Client: The target is a transcriptional regulator from Cytobacillus: MTAIKHDVFQAIADPTRRHVLQLLSKEELSIAAISAYFPISRTAVVKHLHILSDANLVKSHRKGRENIYHINPEPLTEVSQWLHYYEQFWNNKLTKLKFIVENDKEE

The starting nanobody, numbered sequentially, is: QVQLVESGGGLAKPGGSLRLSCVATGTDFYPDFMGWYRQAPGKDRELVAEIITERKINYADSVKGRFTISRDDAKNAVYLQMSDLKSEDTAVYYCNIFTDTYEDGKIYFYDYWGQGTRVTVSS

Structure prediction before any mutation:
Amino acid sequence: MTAIKHDVFQAIADPTRRHVLQLLSKEELSIAAISAYFPISRTAVVKHLHILSDANLVKSHRKGRENIYHINPEPLTEVSQWLHYYEQFWNNKLTKLKFIVENDKEE
Amino acid sequence: QVQLVESGGGLAKPGGSLRLSCVATGTDFYPDFMGWYRQAPGKDRELVAEIITERKINYADSVKGRFTISRDDAKNAVYLQMSDLKSEDTAVYYCNIFTDTYEDGKIYFYDYWGQGTRVTVSS
């Protein structure tokens, strides 16, 4: 596996990068348009996009003379699977609570 | 193959004005960031002004209110209108464009620089 799939958690740990992903989930944007949303330097925007691209969370394509970024949700499958494992823990607690309540009424 | 051609430099008196121009050739992509940097003798190159969109412009504190940057996307050109020039503005001014490409699943970032145009402000 040559993709940087193990970096997806690092990539989404930063609030700015999560905001970038939210913007790109709603529309495709050039780097200039992305930069306009944030009060940060060009260097910081480039660093964020580099990290997101290394994690395969963003891709881009040529539209006329512009390079347009869009979200790639595939690596988020790993995050979803990680959360799903812990959801079982949470669901087991809810199931145990339901069982206790129902047994109290029947006893 | 990308080339930046600066023009408009020269000699000015204090309080005078100059307009720098830079045209990018050899590219069919849109420059995302365009700007001007300057380097005085014995000093590091510093940002003067950077324009991303008409609404997102950054100026060095030393030039705010005196310099105005603009861009013409149809010509791939960036301009710096310099007013109220001071002796400390004497430097070589370099045009910069910044862009990105997407190849083989990766994003690549490029900086391109002009050769520089000299601005001299002296009484």

Consultant: Every structure and effect on binding discussed here is computed, not measured.

Client: The first candidate is D32S, in CDR1, where the binder's Asp32 rests against target Ile31. Does it reduce predicted affinity?

Consultant: No, it raises it. Ser32 only grazes target Ile31 and Ala32, and binder Asp28 loses its salt bridge to target Arg62. The benefit may come from removing a charge beside nonpolar side chains. This becomes the reference.

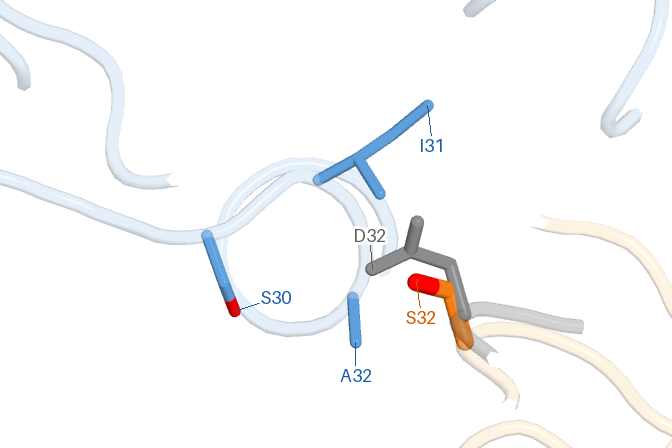
D32S beside target Ser30, Ile31 and Ala32, with the old side chain gray, the new one orange and target residues blue. Each close-up shows one of several predicted models, with close polar atoms joined by dashes; the description keeps to bonds found in a majority of the models.

Client: Take F33L/F109Y. Phe33 in CDR1 contacts target Ile31, Ser35 and Arg42; Phe109 in CDR3 contacts target Ile31, Val46, Leu49 and His50. Is the binder predicted to attach better?

Consultant: No, far less well, and it has no reliable pose. Losing one ring or adding a hydroxyl to the other could disrupt packing, but this pair cannot separate the two.

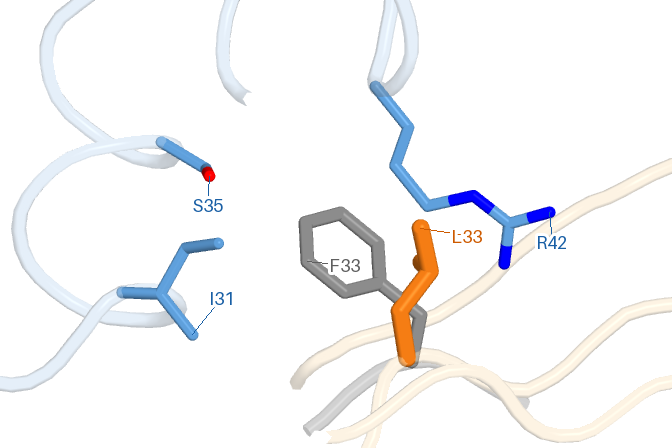
F33L laid onto the reference pose, with target Ile31, Ser35 and Arg42.

Client: Tyr30 in CDR1 lies against target Arg65 and Glu66, with a backbone-to-backbone hydrogen bond to Arg65. Does Y30L improve predicted binding?

Consultant: Yes. Leu30 keeps all those contacts, and binder Asp28 regains its salt bridge to target Arg62. The ring seems unnecessary, and a smaller side chain may let the loop settle. The reference now carries D32S/Y30L.

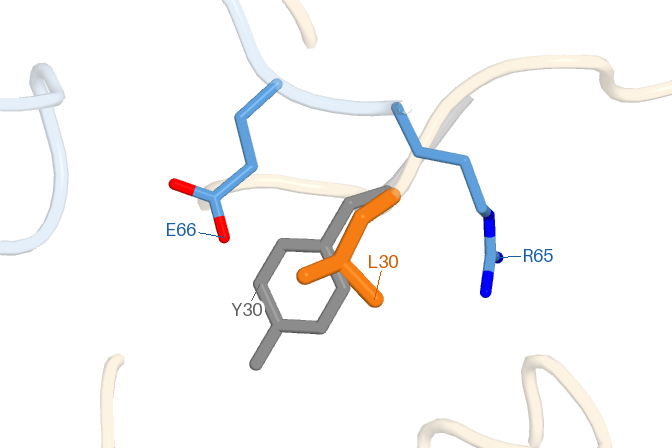
Y30L beside target Arg65 and Glu66.

Client: Glu50 in CDR2 forms a salt bridge with target Arg42. Does E50Q reduce modelled affinity?

Consultant: Yes, it does. Gln50 hardly reaches Arg42, and the binder's Tyr37 loses its hydrogen bond to that arginine too. Glutamine has nearly glutamate's shape, so the negative charge is probably what matters.

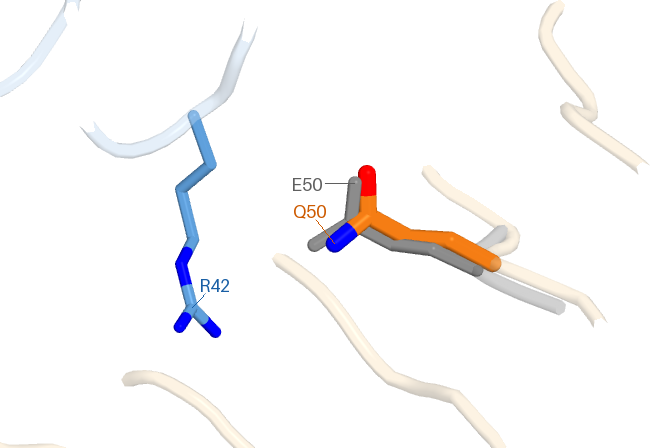
E50Q beside target Arg42.

Client: Lys56 in CDR2 touches target Ala36 and hydrogen-bonds to the backbone of target Phe38. After K56Y, is attachment expected to be better?

Consultant: No, it is weaker. Tyr56 still touches Ala36 and bonds to its backbone instead. A flexible, positively charged lysine probably suits the backbone oxygens at this helix end better than a rigid ring does.

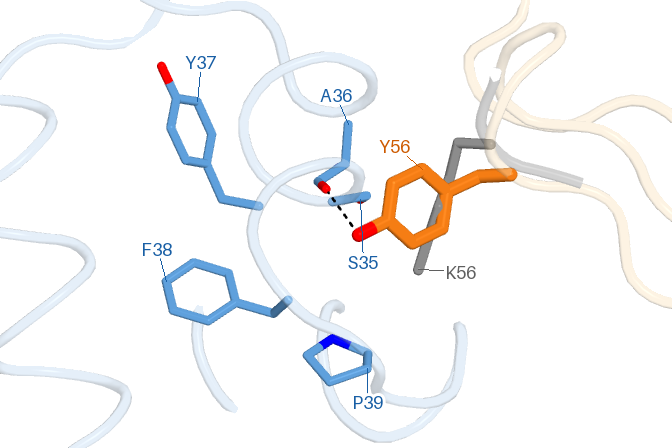
K56Y beside target Ser35, Ala36, Tyr37, Phe38 and Pro39.

Client: Asp111 in CDR3 also makes a salt bridge to target Arg42. Does D111Y improve computed binding?

Consultant: No, it makes it worse. Tyr111 merely brushes target Val46, the bridge is gone, and binder Phe98 no longer lies against Arg42. That arginine appears to favor having both acidic partners.

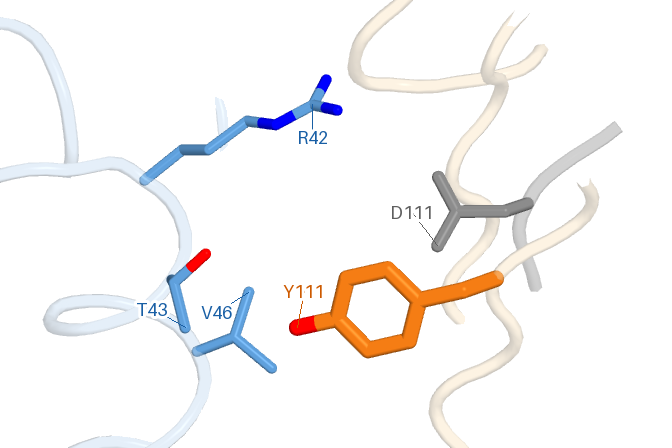
D111Y beside target Arg42, Thr43 and Val46.

Client: Asp100 in CDR3 touches target Ile31, Asn67 and Tyr69, hydrogen-bonding to the last two. Does D100L lower predicted affinity?

Consultant: Yes, sharply, leaving no dependable pose. Leucine is roughly aspartate's size, but its side chain cannot hydrogen-bond, which likely leaves those polar target groups without a partner.

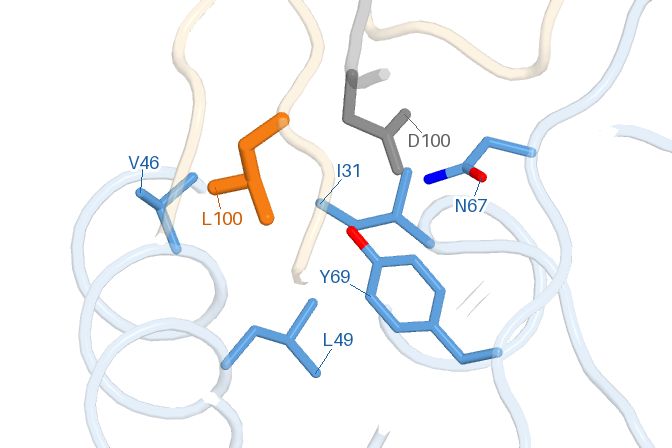
D100L laid onto the reference pose, with target Ile31, Val46, Leu49, Asn67 and Tyr69.

Client: And D100Y, replacing that same partner of target Asn67 and Tyr69? Does the modelled binder attach better?

Consultant: No, much less well, again without a trustworthy pose. Tyrosine can hydrogen-bond, but its hydroxyl sits far out on a bulky ring. Both swaps suggest this spot needs a short, polar side chain, perhaps specifically an acid.

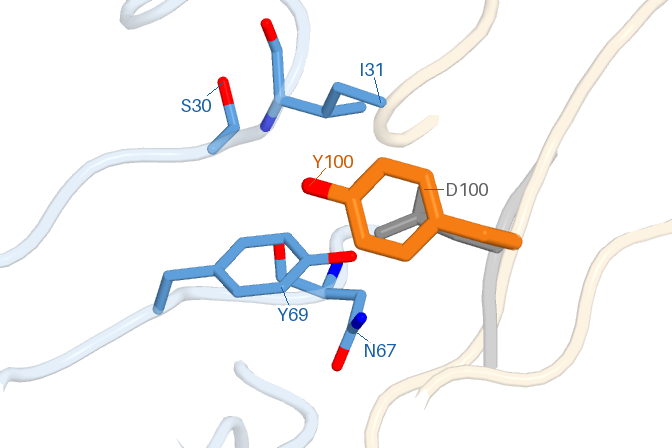
D100Y laid onto the reference pose, with target Ser30, Ile31, Asn67 and Tyr69.

Client: Ile107 in CDR3 sits against target Ser53 and Tyr69. Does I107F improve predicted binding?

Consultant: No, it worsens it. Phe107 keeps both contacts and adds target Leu49, Val58, Lys59 and Ser60, while binder Tyr102 loses touch with Lys59. The ring may crowd its neighbor; touching more residues need not mean fitting better.

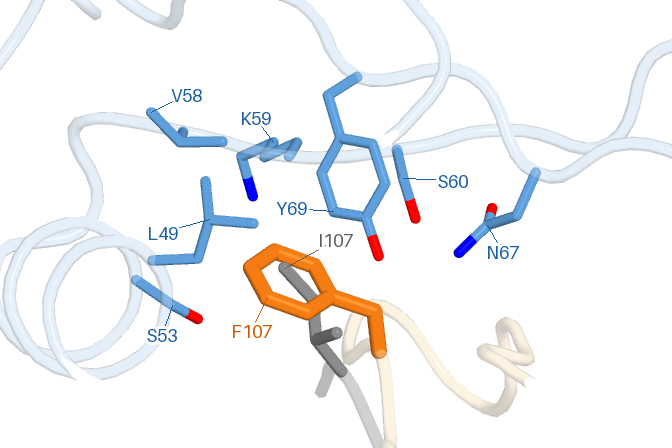
I107F beside target Leu49, Ser53, Val58, Lys59, Ser60, Asn67 and Tyr69.

Client: Back to Glu50 and its salt bridge with target Arg42. Does E50W reduce expected affinity?

Consultant: Yes, greatly, and the binder's placement becomes uncertain. Tryptophan removes the charge, as glutamine does, and its added bulk plausibly explains the heavier loss.

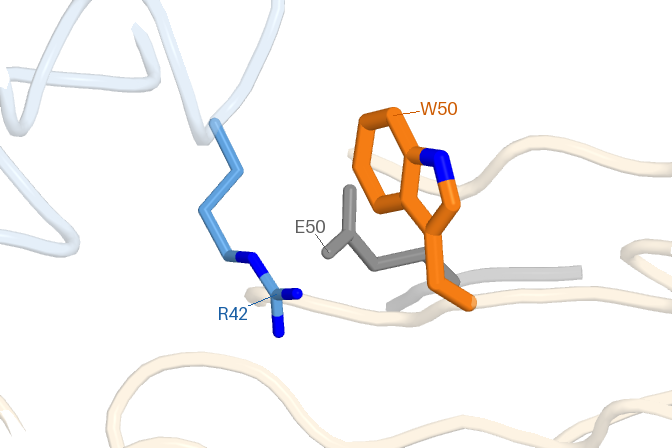
E50W beside target Arg42.

Client: Consider F33L alone, replacing the ring that contacts target Ile31, Ser35 and Arg42. Is attachment predicted to be better?

Consultant: No, it is far poorer, with no convincing pose. This swap is damaging without F109Y, whose own effect stays unknown. A flat aromatic face probably supports Arg42 in a way leucine cannot.

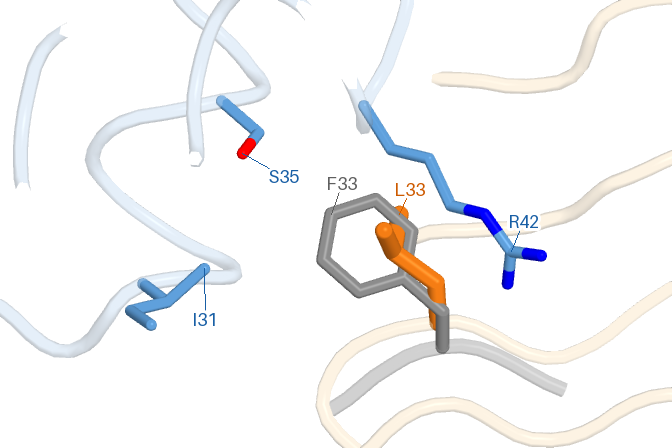
F33L beside target Ile31, Ser35 and Arg42.

Client: F33Y/I52V changes that same ring along with Ile52 in CDR2, which touches target Ala32. Does it improve modelled binding?

Consultant: Yes, by a wide margin. Tyr33 stays against target Ser35 and Arg42 and adds a hydrogen bond to Ser35, while Val52 keeps the Ala32 contact. Binder Ser32 now nestles against target Ile31 and Ala32, and binder Lys56 bonds to the backbone of Ser35. The hydroxyl may help, as may the room valine frees, but neither swap appears alone. Both join the reference.

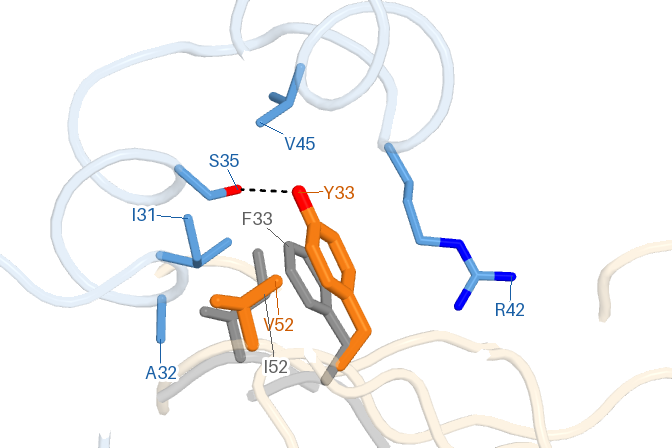
F33Y/I52V beside target Ile31, Ala32, Ser35, Arg42 and Val45.

Client: With Ser32 now against target Ile31 and Ala32, does S32M reduce predicted affinity?

Consultant: Yes, it does. Met32 keeps Ile31 and trades Ala32 for target Val45, while the binder's framework Asn76 loses its hydrogen bond to target Arg65. The long side chain may nudge the binder out of position.

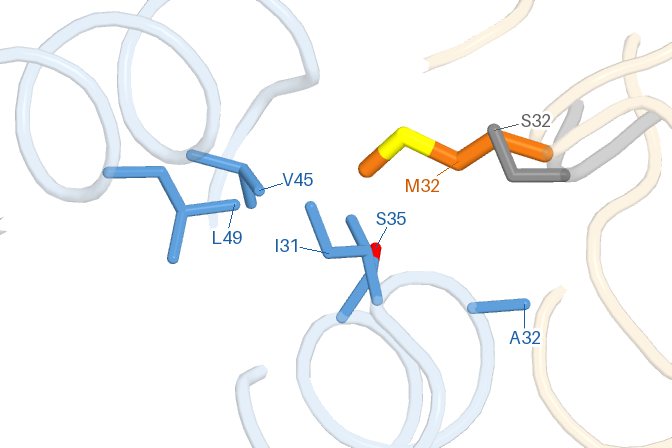
S32M beside target Ile31, Ala32, Ser35, Val45 and Leu49.

Client: What about S32N, at the same contact with target Ile31 and Ala32? Is the binder expected to attach better?

Consultant: No, about as before. Asn32 keeps both contacts and bonds to Ala32's backbone, but binder Glu50 loses its salt bridge to target Arg42, perhaps offsetting that gain. Small, uncharged polar residues seem to suit this position. The reference keeps serine.

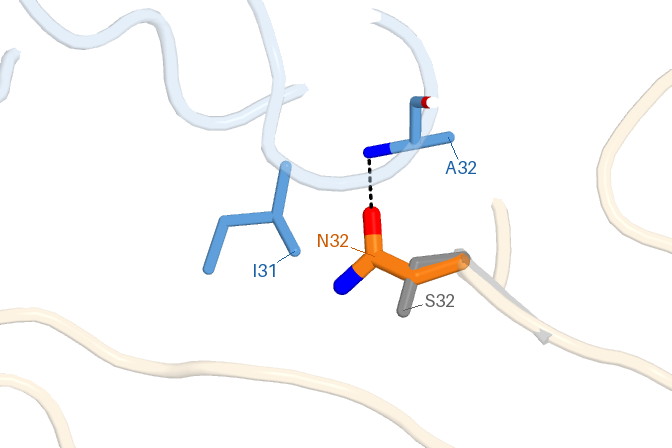
S32N beside target Ile31 and Ala32.

Client: In CDR3, Gly105 skims target Ser53, and Ile107 now contacts target Leu49, Ser53 and Tyr69. Does G105F/I107T improve computed binding?

Consultant: No, it makes it worse. Phe105 finds no lasting contact, and Thr107 hydrogen-bonds to Ser53 and keeps Tyr69 but loses Leu49. Reduced nonpolar packing or the loss of glycine's flexibility could be responsible; the pair does not tell us which.

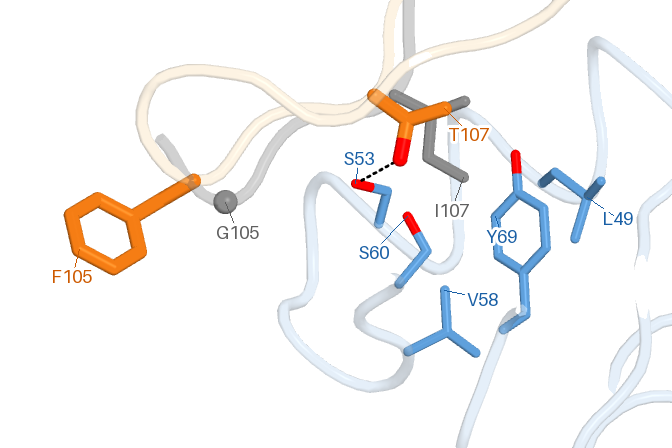
G105F/I107T beside target Leu49, Ser53, Val58, Ser60 and Tyr69.

Client: Glu50 still pairs with target Arg42 in this reference. With Tyr33 and Val52 in place, does E50W reduce predicted affinity?

Consultant: Yes, severely. Trp50 makes no stable contact with the target, and binder Tyr37 loses its hydrogen bond to Arg42. The changed surroundings apparently cannot make up for the missing acid or accommodate the bulk.

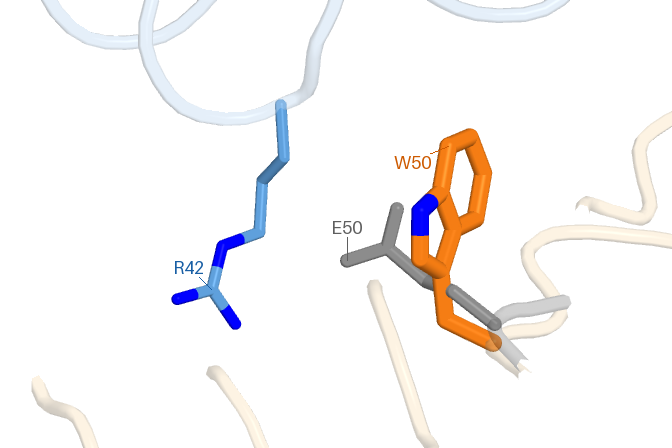
E50W in the Tyr33/Val52 design, beside target Arg42.

Client: Which design is best overall?

Consultant: The one carrying Y30L/D32S/F33Y/I52V, predicted to bind far better than the start, with a confidently modelled interface: QVQLVESGGGLAKPGGSLRLSCVATGTDFLPSYMGWYRQAPGKDRELVAEIVTERKINYADSVKGRFTISRDDAKNAVYLQMSDLKSEDTAVYYCNIFTDTYEDGKIYFYDYWGQGTRVTVSS

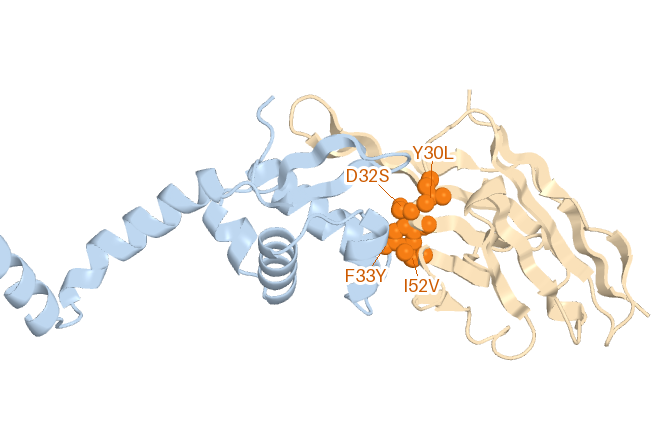
The whole final complex, target pale blue and binder pale orange, with side chains that differ from the start as orange spheres.

Client: So what does this target want from a binder?

Consultant: The predictions favor surrounding target Arg42 with acids at binder positions 50 and 111, hydrogen bonds from Tyr37 and Asn96, and aromatic rings at 33 and 98. Tyr33, which also bonds to target Ser35, does best in combination with Val52.

They also favor binder Asp100 facing target Asn67 and Tyr69, Lys56 reaching the backbone near target Phe38, and a small neutral polar residue at 32. Binder Leu30 suits target Arg65 and Glu66, while Ile107 and Phe109 cover the largely nonpolar patch around target Leu49.

By these predictions, avoid removing the acids at binder positions 50, 100 and 111, losing the ring at 33, or adding bulk at 32, 56 or 107, even where it brings new contacts.